The starting design was a nanobody directed at a DUF3107 domain-containing protein from Actinomycetes.

Target: MEVKIGIADSNRELVFKTGMSPEDVRSRVETALTADSKAVLELEDEKGRSFLVSTDKVAYVEIGETVRRPVGFLS

Starting nanobody: EVQLVESGGGLVQTGDSLRLSCAASGSFVILFTMAWFRQAPGKQRELVARVKVGTKPFYADFAKVRFTISRDTAKQTVYLQMSSLRPEDTAVYYCAVPLGKPYYWGQGTQVTVSS

The two are predicted to dock like this:
Amino acid sequence: MEVKIGIADSNRELVFKTGMSPEDVRSRVETALTADSKAVLELEDEKGRSFLVSTDKVAYVEIGETVRRPVGFLS
Amino acid sequence: EVQLVESGGGLVQTGDSLRLSCAASGSFVILFTMAWFRQAPGKQRELVARVKVGTKPFYADFAKVRFTISRDTAKQTVYLQMSSLRPEDTAVYYCAVPLGKPYYWGQGTQVTVSS
């Protein structure tokens, strides 16, 4: 499963594949989204590497199957 | 694909209040930053307010006193509560979210404030 993390105030995007289920990824992201204070979003790729991003630096998380992303969303 | 649906615009009188809503559809995207922009006739689109997870909302100077941005994290919905509306607030109000860069826009909702 592919995950994309959009970085706030940047054109950078972190893209990686994970062995986590879509439900597990969503649950972890929603926990970070509802934190009362600044938190860290931590997700793992399929090789066991951890990706840590401060929640105030995250613009969005896209939880997808095989990536198909129209460039036209970026204007 | 994310779709943004704005609602709550309309024709009101000076001094009235309006509450705008923007719902993001697309269960595959979780949004951490949501914003409102506006564009008056003949003017450039300008930021009204922005909310980011873990930070206090940011407001443009003209909005700091009269407008309040909020969000419902469970519904991926952002609101703009506008009070003490003035004719100069007449504009199309756009919901905006970053998707890669810099912002993805909704269709807009018209707000018209009569004197």
């Amino acid at each position: 499963m592919e995950v994309k993390i959009g970085i706030a105030d940047s054109n950078r995007e972190l893209v990686f594949k994970t062995g986590m289920s879509p439900e597990d990824v969503r649950s972890r992201v929603e926990t970070a989204l509802t934190a009362d204070s600044k938190a860290v979003l931590e997700l793992e790729d399929e090789k066991g590497r951890s990706f840590l991003v401060s929640t105030d630096k995250v613009a969005y998380v896209e939880i997808g199957e095989t990536v198909r992303r129209p460039v036209g969303f970026l204007s | 694909e994310v779709q943004l649906v704005e609602s709550g615009g309309g024709l009101v009188q000076t001094g009235d209040s309006l509450r705008l809503s923007c719902a993001a559809s697309g269960s595959f995207v979780i949004l951490f930053t949501m914003a409102w922009f506006r564009q008056a006739p003949g003017k450039q689109r300008e930021l009204v307010a922005r909310v980011k997870v873990g930070t206090k909302p940011f407001y443009a100077d003209f909005a700091k006193v009269r407008f309040t941005i909020s969000r419902d994290t469970a519904k991926q919905t952002v609101y703009l509560q506008m009070s003490s509306l003035r004719p100069e607030d007449t504009a199309v109000y756009y919901c905006a979210v970053p998707l890669g860069k810099p912002y993805y826009w909704g269709q807009g909702t018209q707000v018209t404030v009569s004197s």

Residues are numbered sequentially along each chain, not by an antibody scheme. All structures and binding changes here are computed predictions, not experimental observations.

The binder's CDR1 lay along a target strand, making backbone hydrogen bonds to its Ala59, Val61 and Ile63. Binder Phe32 nestled between that strand and a helix carrying target Val29 and Leu33. Binder Val53 in CDR2 and Thr73 in the framework also met that leucine, while CDR3 reached target Tyr60 and Asn11. Each variant was built on and compared with the best design so far, called the template. Changes always refer to binder residues.

## Variant 1: CDR1 and CDR2

With Thr33→Ile, Val53→Gly and Lys56→Arg, the nanobody was predicted to bind better. Ile33 kept its backbone bond to target Ala59 and added packing against Ala8 and Ala59, small nonpolar residues that plausibly suit isoleucine better than threonine. Gly53 gave up most of the contact with target Leu33, and position 56 had no steady contact before or after. The three changes together became the template.

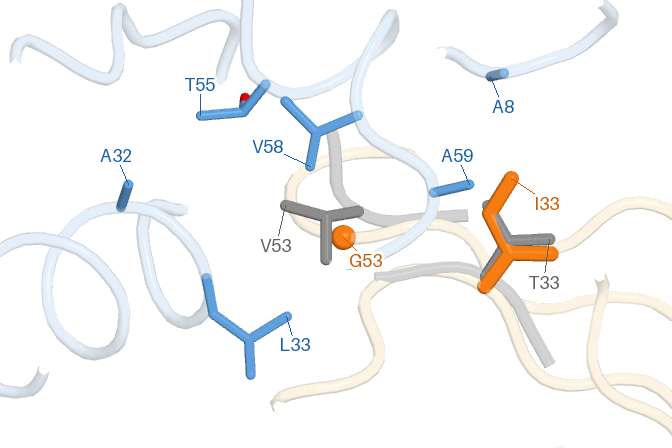
Thr33→Ile and Val53→Gly near target Ala8, Leu33 and Ala59, with old side chains gray, new ones orange and target residues blue. Here and below, any dashes link polar atoms that lie close in one sampled model; a bond that most other predictions lack is treated as absent in the text.

## Variant 2: along CDR1

Val29→Lys, Phe32→Ile and Ile33→Tyr were predicted to make binding far worse, and no reliable pose emerged. In the template, Phe32 had filled a hydrophobic patch including target Val29, Leu33 and Val58. Losing that ring may have mattered, as may crowding the target's alanines with Tyr33.

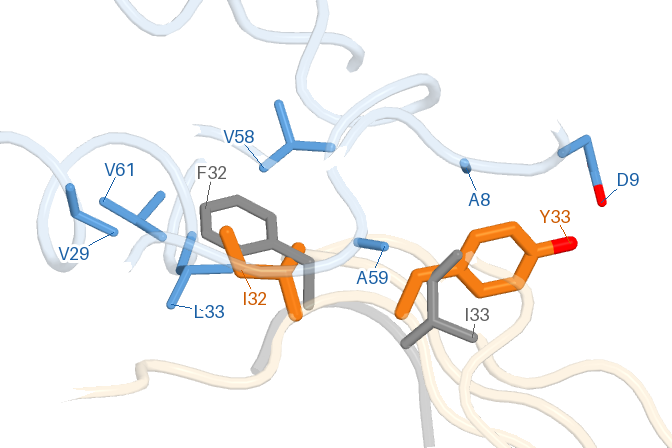
Phe32→Ile and Ile33→Tyr beside target Ala8, Val29, Leu33 and Ala59.

## Variant 3: positions 31, 53 and 54

Combining Leu31→Arg, Gly53→Val and Gly54→Val gave far worse predicted binding. Arg31, like leucine, only grazed the target. Val53 regained target Leu33 and Val54 met Ser37, but binder Phe32 lost target Ala32 and binder Lys52 stopped packing on Asp56. Replacing both glycines may have distorted CDR2.

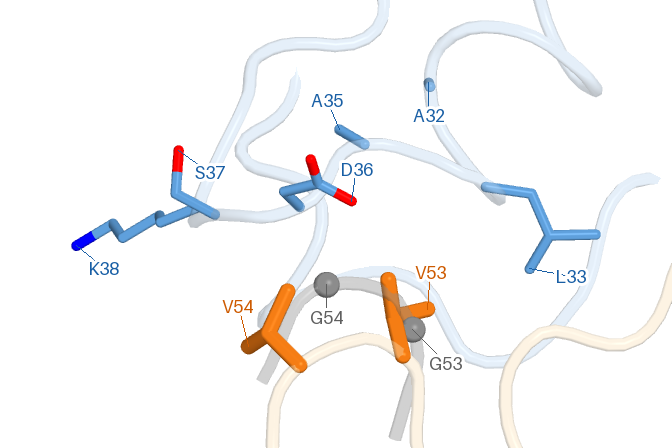
Gly54→Val and Gly53→Val near target Leu33 and Ser37.

## Variant 4: CDR1 and CDR3

The variant carrying Ile30→Thr, Leu99→Tyr and Gly100→Arg was predicted to bind better. Tyr99 kept leucine's contact with target Tyr60 and also packed against and hydrogen-bonded to Glu62. Arg100 formed a salt bridge with that glutamate, despite lying near the target's positive Lys4. Thr30 still touched target Val29 and bonded to the Val61 backbone, though both it and binder Ser27 lost target Arg26. The new polar partners for Glu62 offered a plausible explanation, and all three changes were kept.

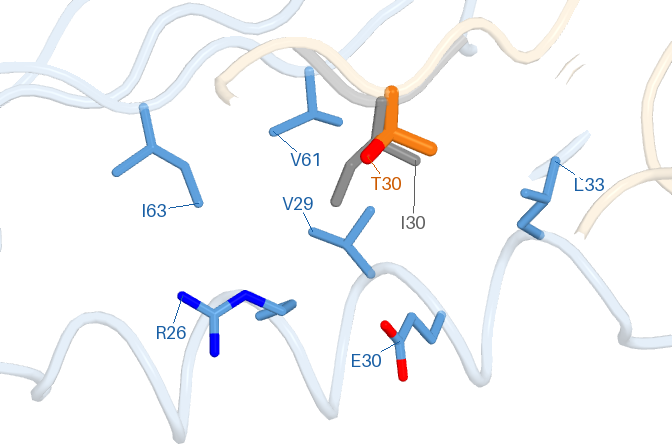
Ile30→Thr beside target Arg26, Val29 and Val61.

## Variant 5: all three loops

Predicted binding became far worse with Phe32→Val, Gly54→Ser and Arg100→Met. The complex could not be placed with confidence, so any explanation rests on the template. Valine is much smaller than the ring that covered the target's hydrophobic patch, and methionine cannot form a salt bridge with target Glu62.

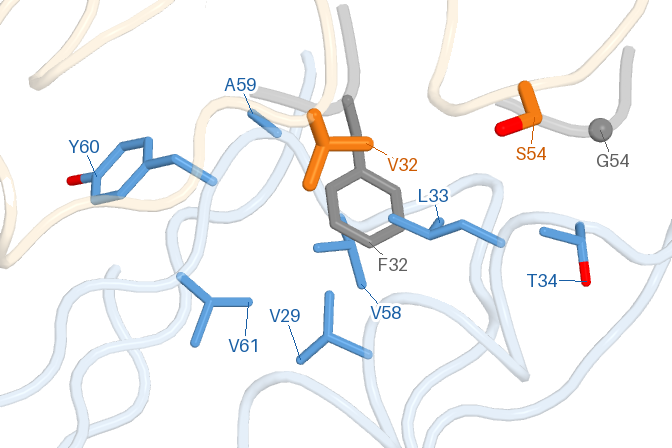
Phe32→Val and Gly54→Ser with target Val29, Leu33, Val58 and Val61.

## Variant 6: positions 31, 53 and 98

Leu31→Ile, Gly53→Asp and Pro98→Tyr produced a nanobody predicted to bind worse. Ile31 and Asp53 hardly met the target. Tyr98 kept proline's contact with target Ala59 and added packing and a hydrogen bond at Ala8, while binder Phe32 gained target Tyr60. However, binder Ile33 lost its backbone bond to Ala59. An aspartate near the greasy target Leu33 may also have been costly.

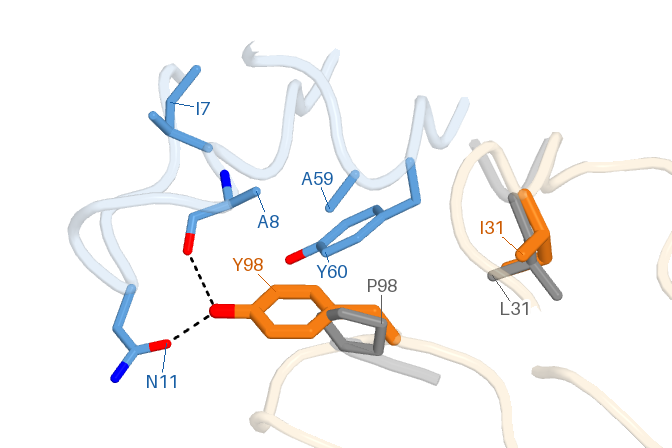
Pro98→Tyr and Leu31→Ile near target Ala8, Ala59 and Tyr60.

## Variant 7: positions 30, 98 and 100

After Thr30→Ile, Pro98→Ile and Arg100→His, predicted binding stayed about the same. Ile30 and binder Ser27 recovered target Arg26, and Ile98 packed on Ala59 as proline had. His100 traded the salt bridge for packing and a hydrogen bond with target Tyr60. CDR1 gained side-chain contacts along the target strand but lost Ile33's backbone bond. Gains and losses may have cancelled, and the template stayed.

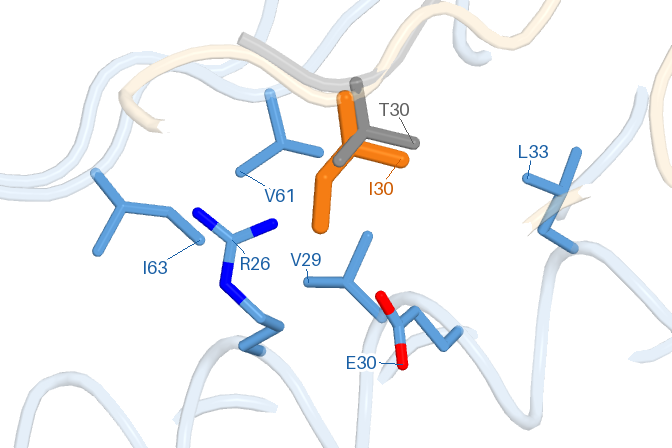
Thr30→Ile near target Arg26, Val29 and Val61.

## Variant 8: positions 28, 33 and 54

Phe28→Val, Ile33→Met and Gly54→Phe together were predicted to bind far worse. Val28 and Met33 preserved their predecessors' contacts, and Phe54 added packing on target Ser37, so the contacts did not explain the drop. One possibility is that a large ring was a poor fit for the target's polar loop there.

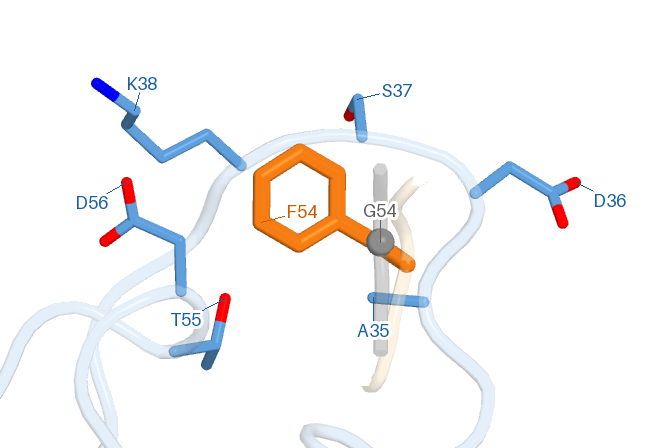
Gly54→Phe beside target Ala35, Asp36 and Ser37.

## Variant 9: along CDR1 again

The prediction for Val29→Ile, Leu31→Asn and Phe32→Gly was far worse binding, without a trustworthy pose. The first change was conservative, at a residue touching target Glu62, and the second affected one that made little contact. Stripping the side chain from position 32 was the likeliest cause, since it would leave the hydrophobic patch uncovered.

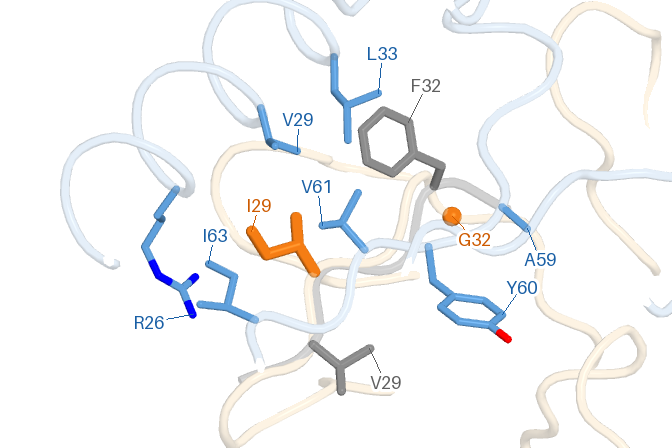
Phe32→Gly and Val29→Ile near target Val29, Leu33 and Val61.

## Variant 10: one change per loop

A nanobody with Thr30→Ser, Gly54→Lys and Tyr99→Lys was predicted to bind far worse. Its position on the target was uncertain. Serine lacks the methyl group threonine could offer target Val29, Lys54 added bulk where there had been none, and Lys99 removed the ring that lay against target Tyr60 and Glu62. Any of these could have contributed.

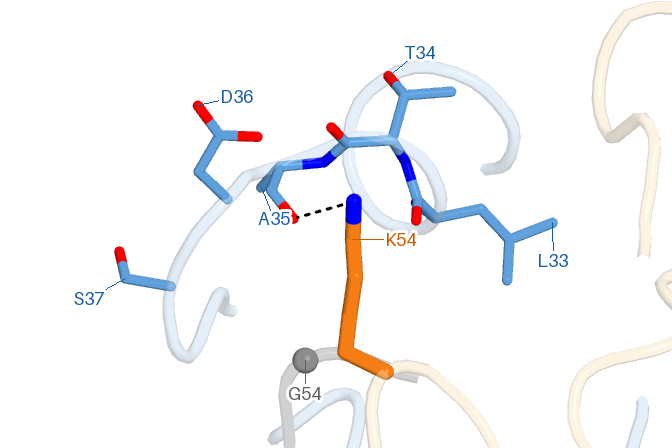
Gly54→Lys near target Leu33, Ala35, Asp36 and Ser37.

## Variant 11: positions 30 and 52

Thr30→Ile and Lys52→Arg left predicted binding essentially unchanged, and neither was kept. Ile30 made the same contacts as threonine. Arg52 retained a hydrogen bond to the backbone of target Asp56 but lost lysine's packing there and its salt bridge with Asp9. Binder Ile33 also lost its backbone bond. With variant 7, this suggested that position 30 accepts either residue.

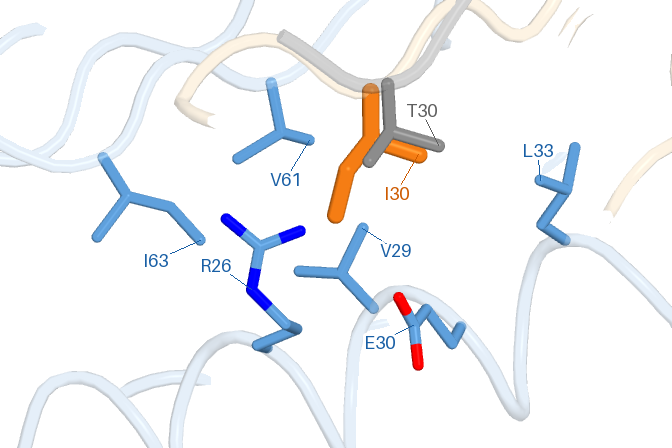
Thr30→Ile with target Val29, Leu33 and Val61.

## Variant 12: positions 28 and 55

Pairing Phe28→Gly with Thr55→Leu gave a design predicted to bind better. Gly28 kept the backbone bond to target Ile63, which needs no side chain. Leu55 packed against target Ser37 and Asp56, where the shorter threonine had only brushed the latter. Binder Gly54 also gained a backbone bond to target Leu33, suggesting that CDR2 had settled closer. This pair was carried into the new template.

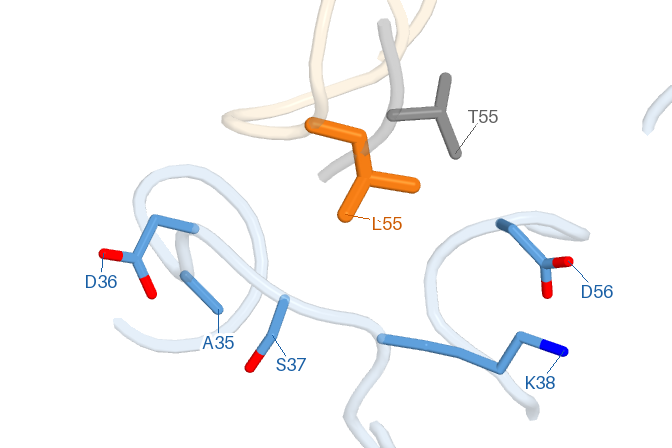
Thr55→Leu beside target Ser37 and Asp56.

## Variant 13: positions 29, 31 and 52

Val29→Ile, Leu31→Phe and Lys52→Arg made little difference to predicted binding. Ile29 still touched target Glu62, and Phe31 remained peripheral. Arg52 bonded to target Asp9 and Asp56, which lysine only skimmed in this template. Binder Arg100 gained a salt bridge with target Glu13, while Tyr99 stopped packing on Glu62. The added charge pairs brought no net advantage, so the template stood.

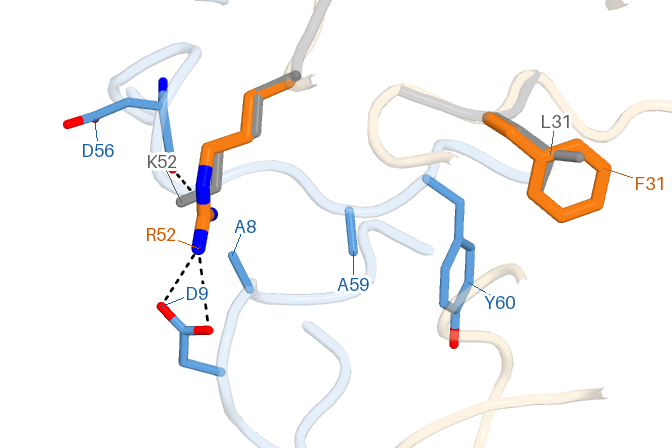
Lys52→Arg and Leu31→Phe near target Asp9, Asp56 and Tyr60.

## Variant 14: positions 33, 53 and 54

With Ile33→Val, Gly53→Leu and Gly54→Ser, the design was predicted to bind worse. The shorter Val33 lost its packing on target Ala8 and Ala59, along with the backbone bond. Leu53 reached target Thr55 and Ser54 kept glycine's backbone bond, but binder Leu55 lost both its partners. Added bulk in CDR2 may have displaced it.

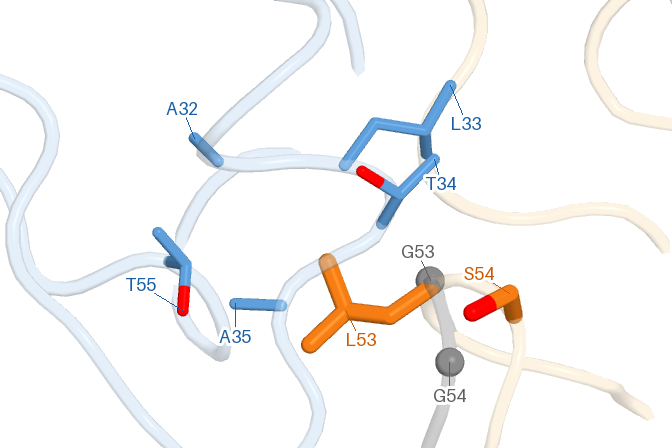
Gly54→Ser and Gly53→Leu near target Leu33 and Thr55, with the old binder laid onto the new pose.

## Variant 15: positions 33, 55 and 100

Ile33→Asp, Leu55→Tyr and Arg100→Glu led to far worse predicted binding. Asp33 stayed on target Ala59 but lost Ala8 and sat close to Asp9. Glu100 made a backbone hydrogen bond to target Tyr60 but lay near Glu13 and Glu62. Tyr55 kept target Asp56 and exchanged Ser37 for Lys38. Repulsion between acidic groups at both sites was the most natural explanation.

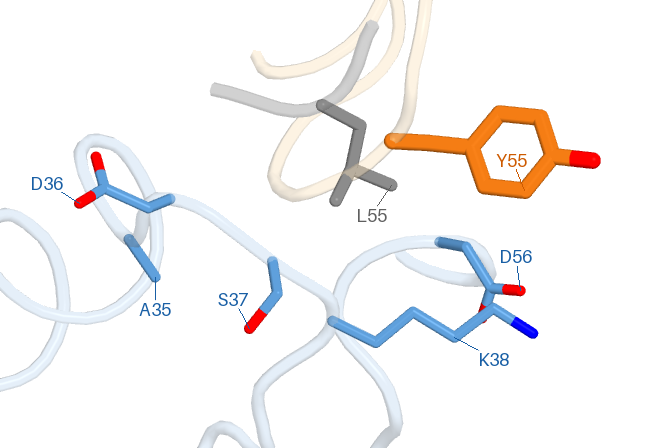
Leu55→Tyr beside target Ser37, Lys38 and Asp56.

## Variant 16: positions 32, 53 and 99

The set Phe32→Leu, Gly53→Phe and Tyr99→His was predicted to bind far worse and yielded no dependable pose. Leucine is hydrophobic but may not cover the target's patch as a flat ring does. Phe53 could have crowded target Leu33, and His99 may have fallen short of Glu62.

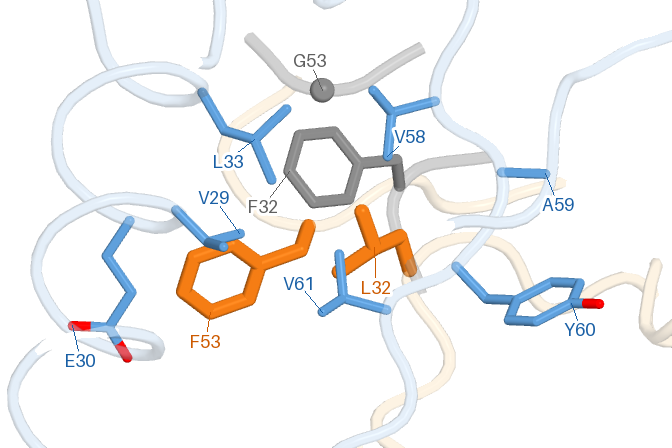
Phe32→Leu and Gly53→Phe near target Val29, Leu33 and Val58.

## Variant 17: alternating CDR1 positions

For Gly28→Ala, Thr30→Ala and Phe32→Val, predicted binding was far worse, with no convincing arrangement of the complex. All three positions had made backbone bonds to the target strand, which the replacements could in principle retain. The likelier loss was side-chain packing, since Thr30 and Phe32 had both rested on target Val29.

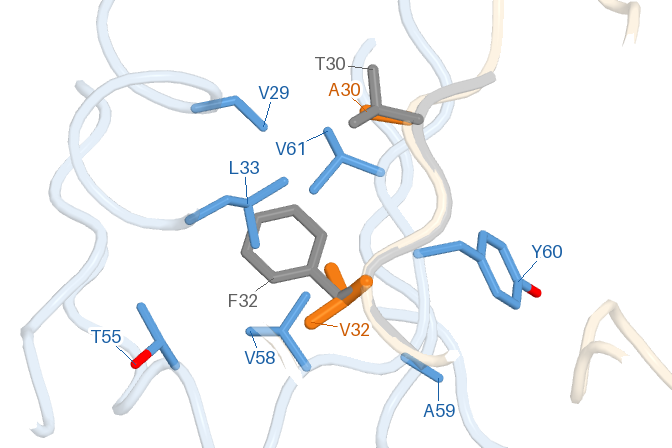
Phe32→Val and Thr30→Ala with target Val29, Leu33 and Val61.

## Variant 18: positions 32, 55 and 98

Introducing Phe32→Val, Leu55→Asn and Pro98→Leu resulted in far worse predicted binding. Val32 kept the backbone bond and still touched target Leu33, Val58 and Ala59, but no longer reached Val29 or Ala32 on the helix. Asn55 lost target Ser37 and Asp56, while Leu98 preserved the contact with Ala59. Thinner packing in both CDR1 and CDR2 probably outweighed a new contact between binder Ile33 and target Val58.

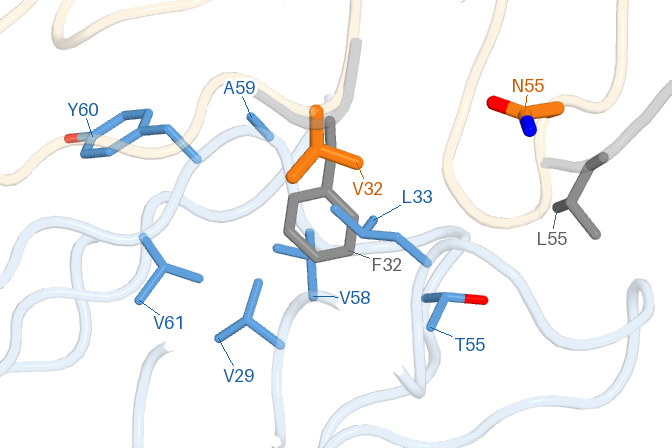
Phe32→Val and Leu55→Asn near target Val29, Leu33, Val58 and Ala59.

## Variant 19: positions 29 and 31

Val29→Ile with Leu31→Phe was predicted to bind about as well as the template and was not adopted. Both positions kept their contacts, while binder Gly54 gained a backbone bond to target Ala35 and Arg100 a salt bridge with Glu13. Variant 13 differed only by Arg52 and fared similarly, so that arginine appeared to add little.

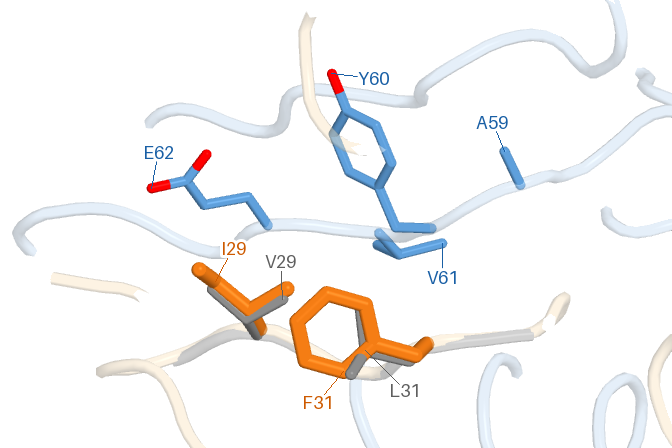
Val29→Ile and Leu31→Phe along target Ala59, Tyr60, Val61 and Glu62.

## The resulting design

The best design was variant 12, predicted to bind far better than the start and with a confidently modelled interface. It carried Phe28→Gly, Ile30→Thr, Thr33→Ile, Val53→Gly, Thr55→Leu, Lys56→Arg, Leu99→Tyr and Gly100→Arg.

Final nanobody: EVQLVESGGGLVQTGDSLRLSCAASGSGVTLFIMAWFRQAPGKQRELVARVKGGLRPFYADFAKVRFTISRDTAKQTVYLQMSSLRPEDTAVYYCAVPYRKPYYWGQGTQVTVSS

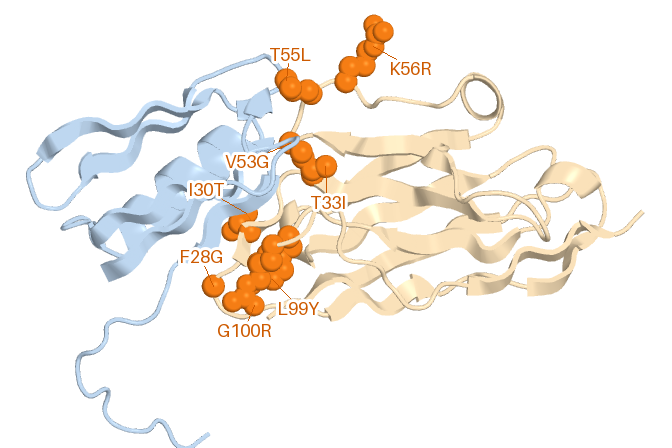
The whole final complex, with the target pale blue, the binder pale orange and side chains that differ from the start shown as orange spheres.

## What this target wants

Because changes came in groups, preferences at single positions remain inferences. The predictions favor a CDR1 paired with the target's Ala59 to Ile63 strand through the backbone of binder positions 28, 30, 32 and 33. Glycine suffices at 28, and threonine or isoleucine suits 30. The clearest preference is for Phe32, bridging that strand and the target's helix, since every variant replacing it was predicted to bind far worse. Beside it, they favor isoleucine at 33 against target Ala8 and Ala59.

In CDR2, they favor glycines at 53 and 54, followed by leucine at 55 reaching target Ser37 and Asp56. In CDR3, they favor Tyr99 against target Tyr60 and Glu62. Arginine or histidine appears acceptable at 100, and Arg100's salt bridge with Glu62 was absent from the final model.

The predictions argue against shrinking Phe32, adding side chains at 53 or 54, and placing acidic residues at 33 or 100, where the target's own acidic residues lie close by.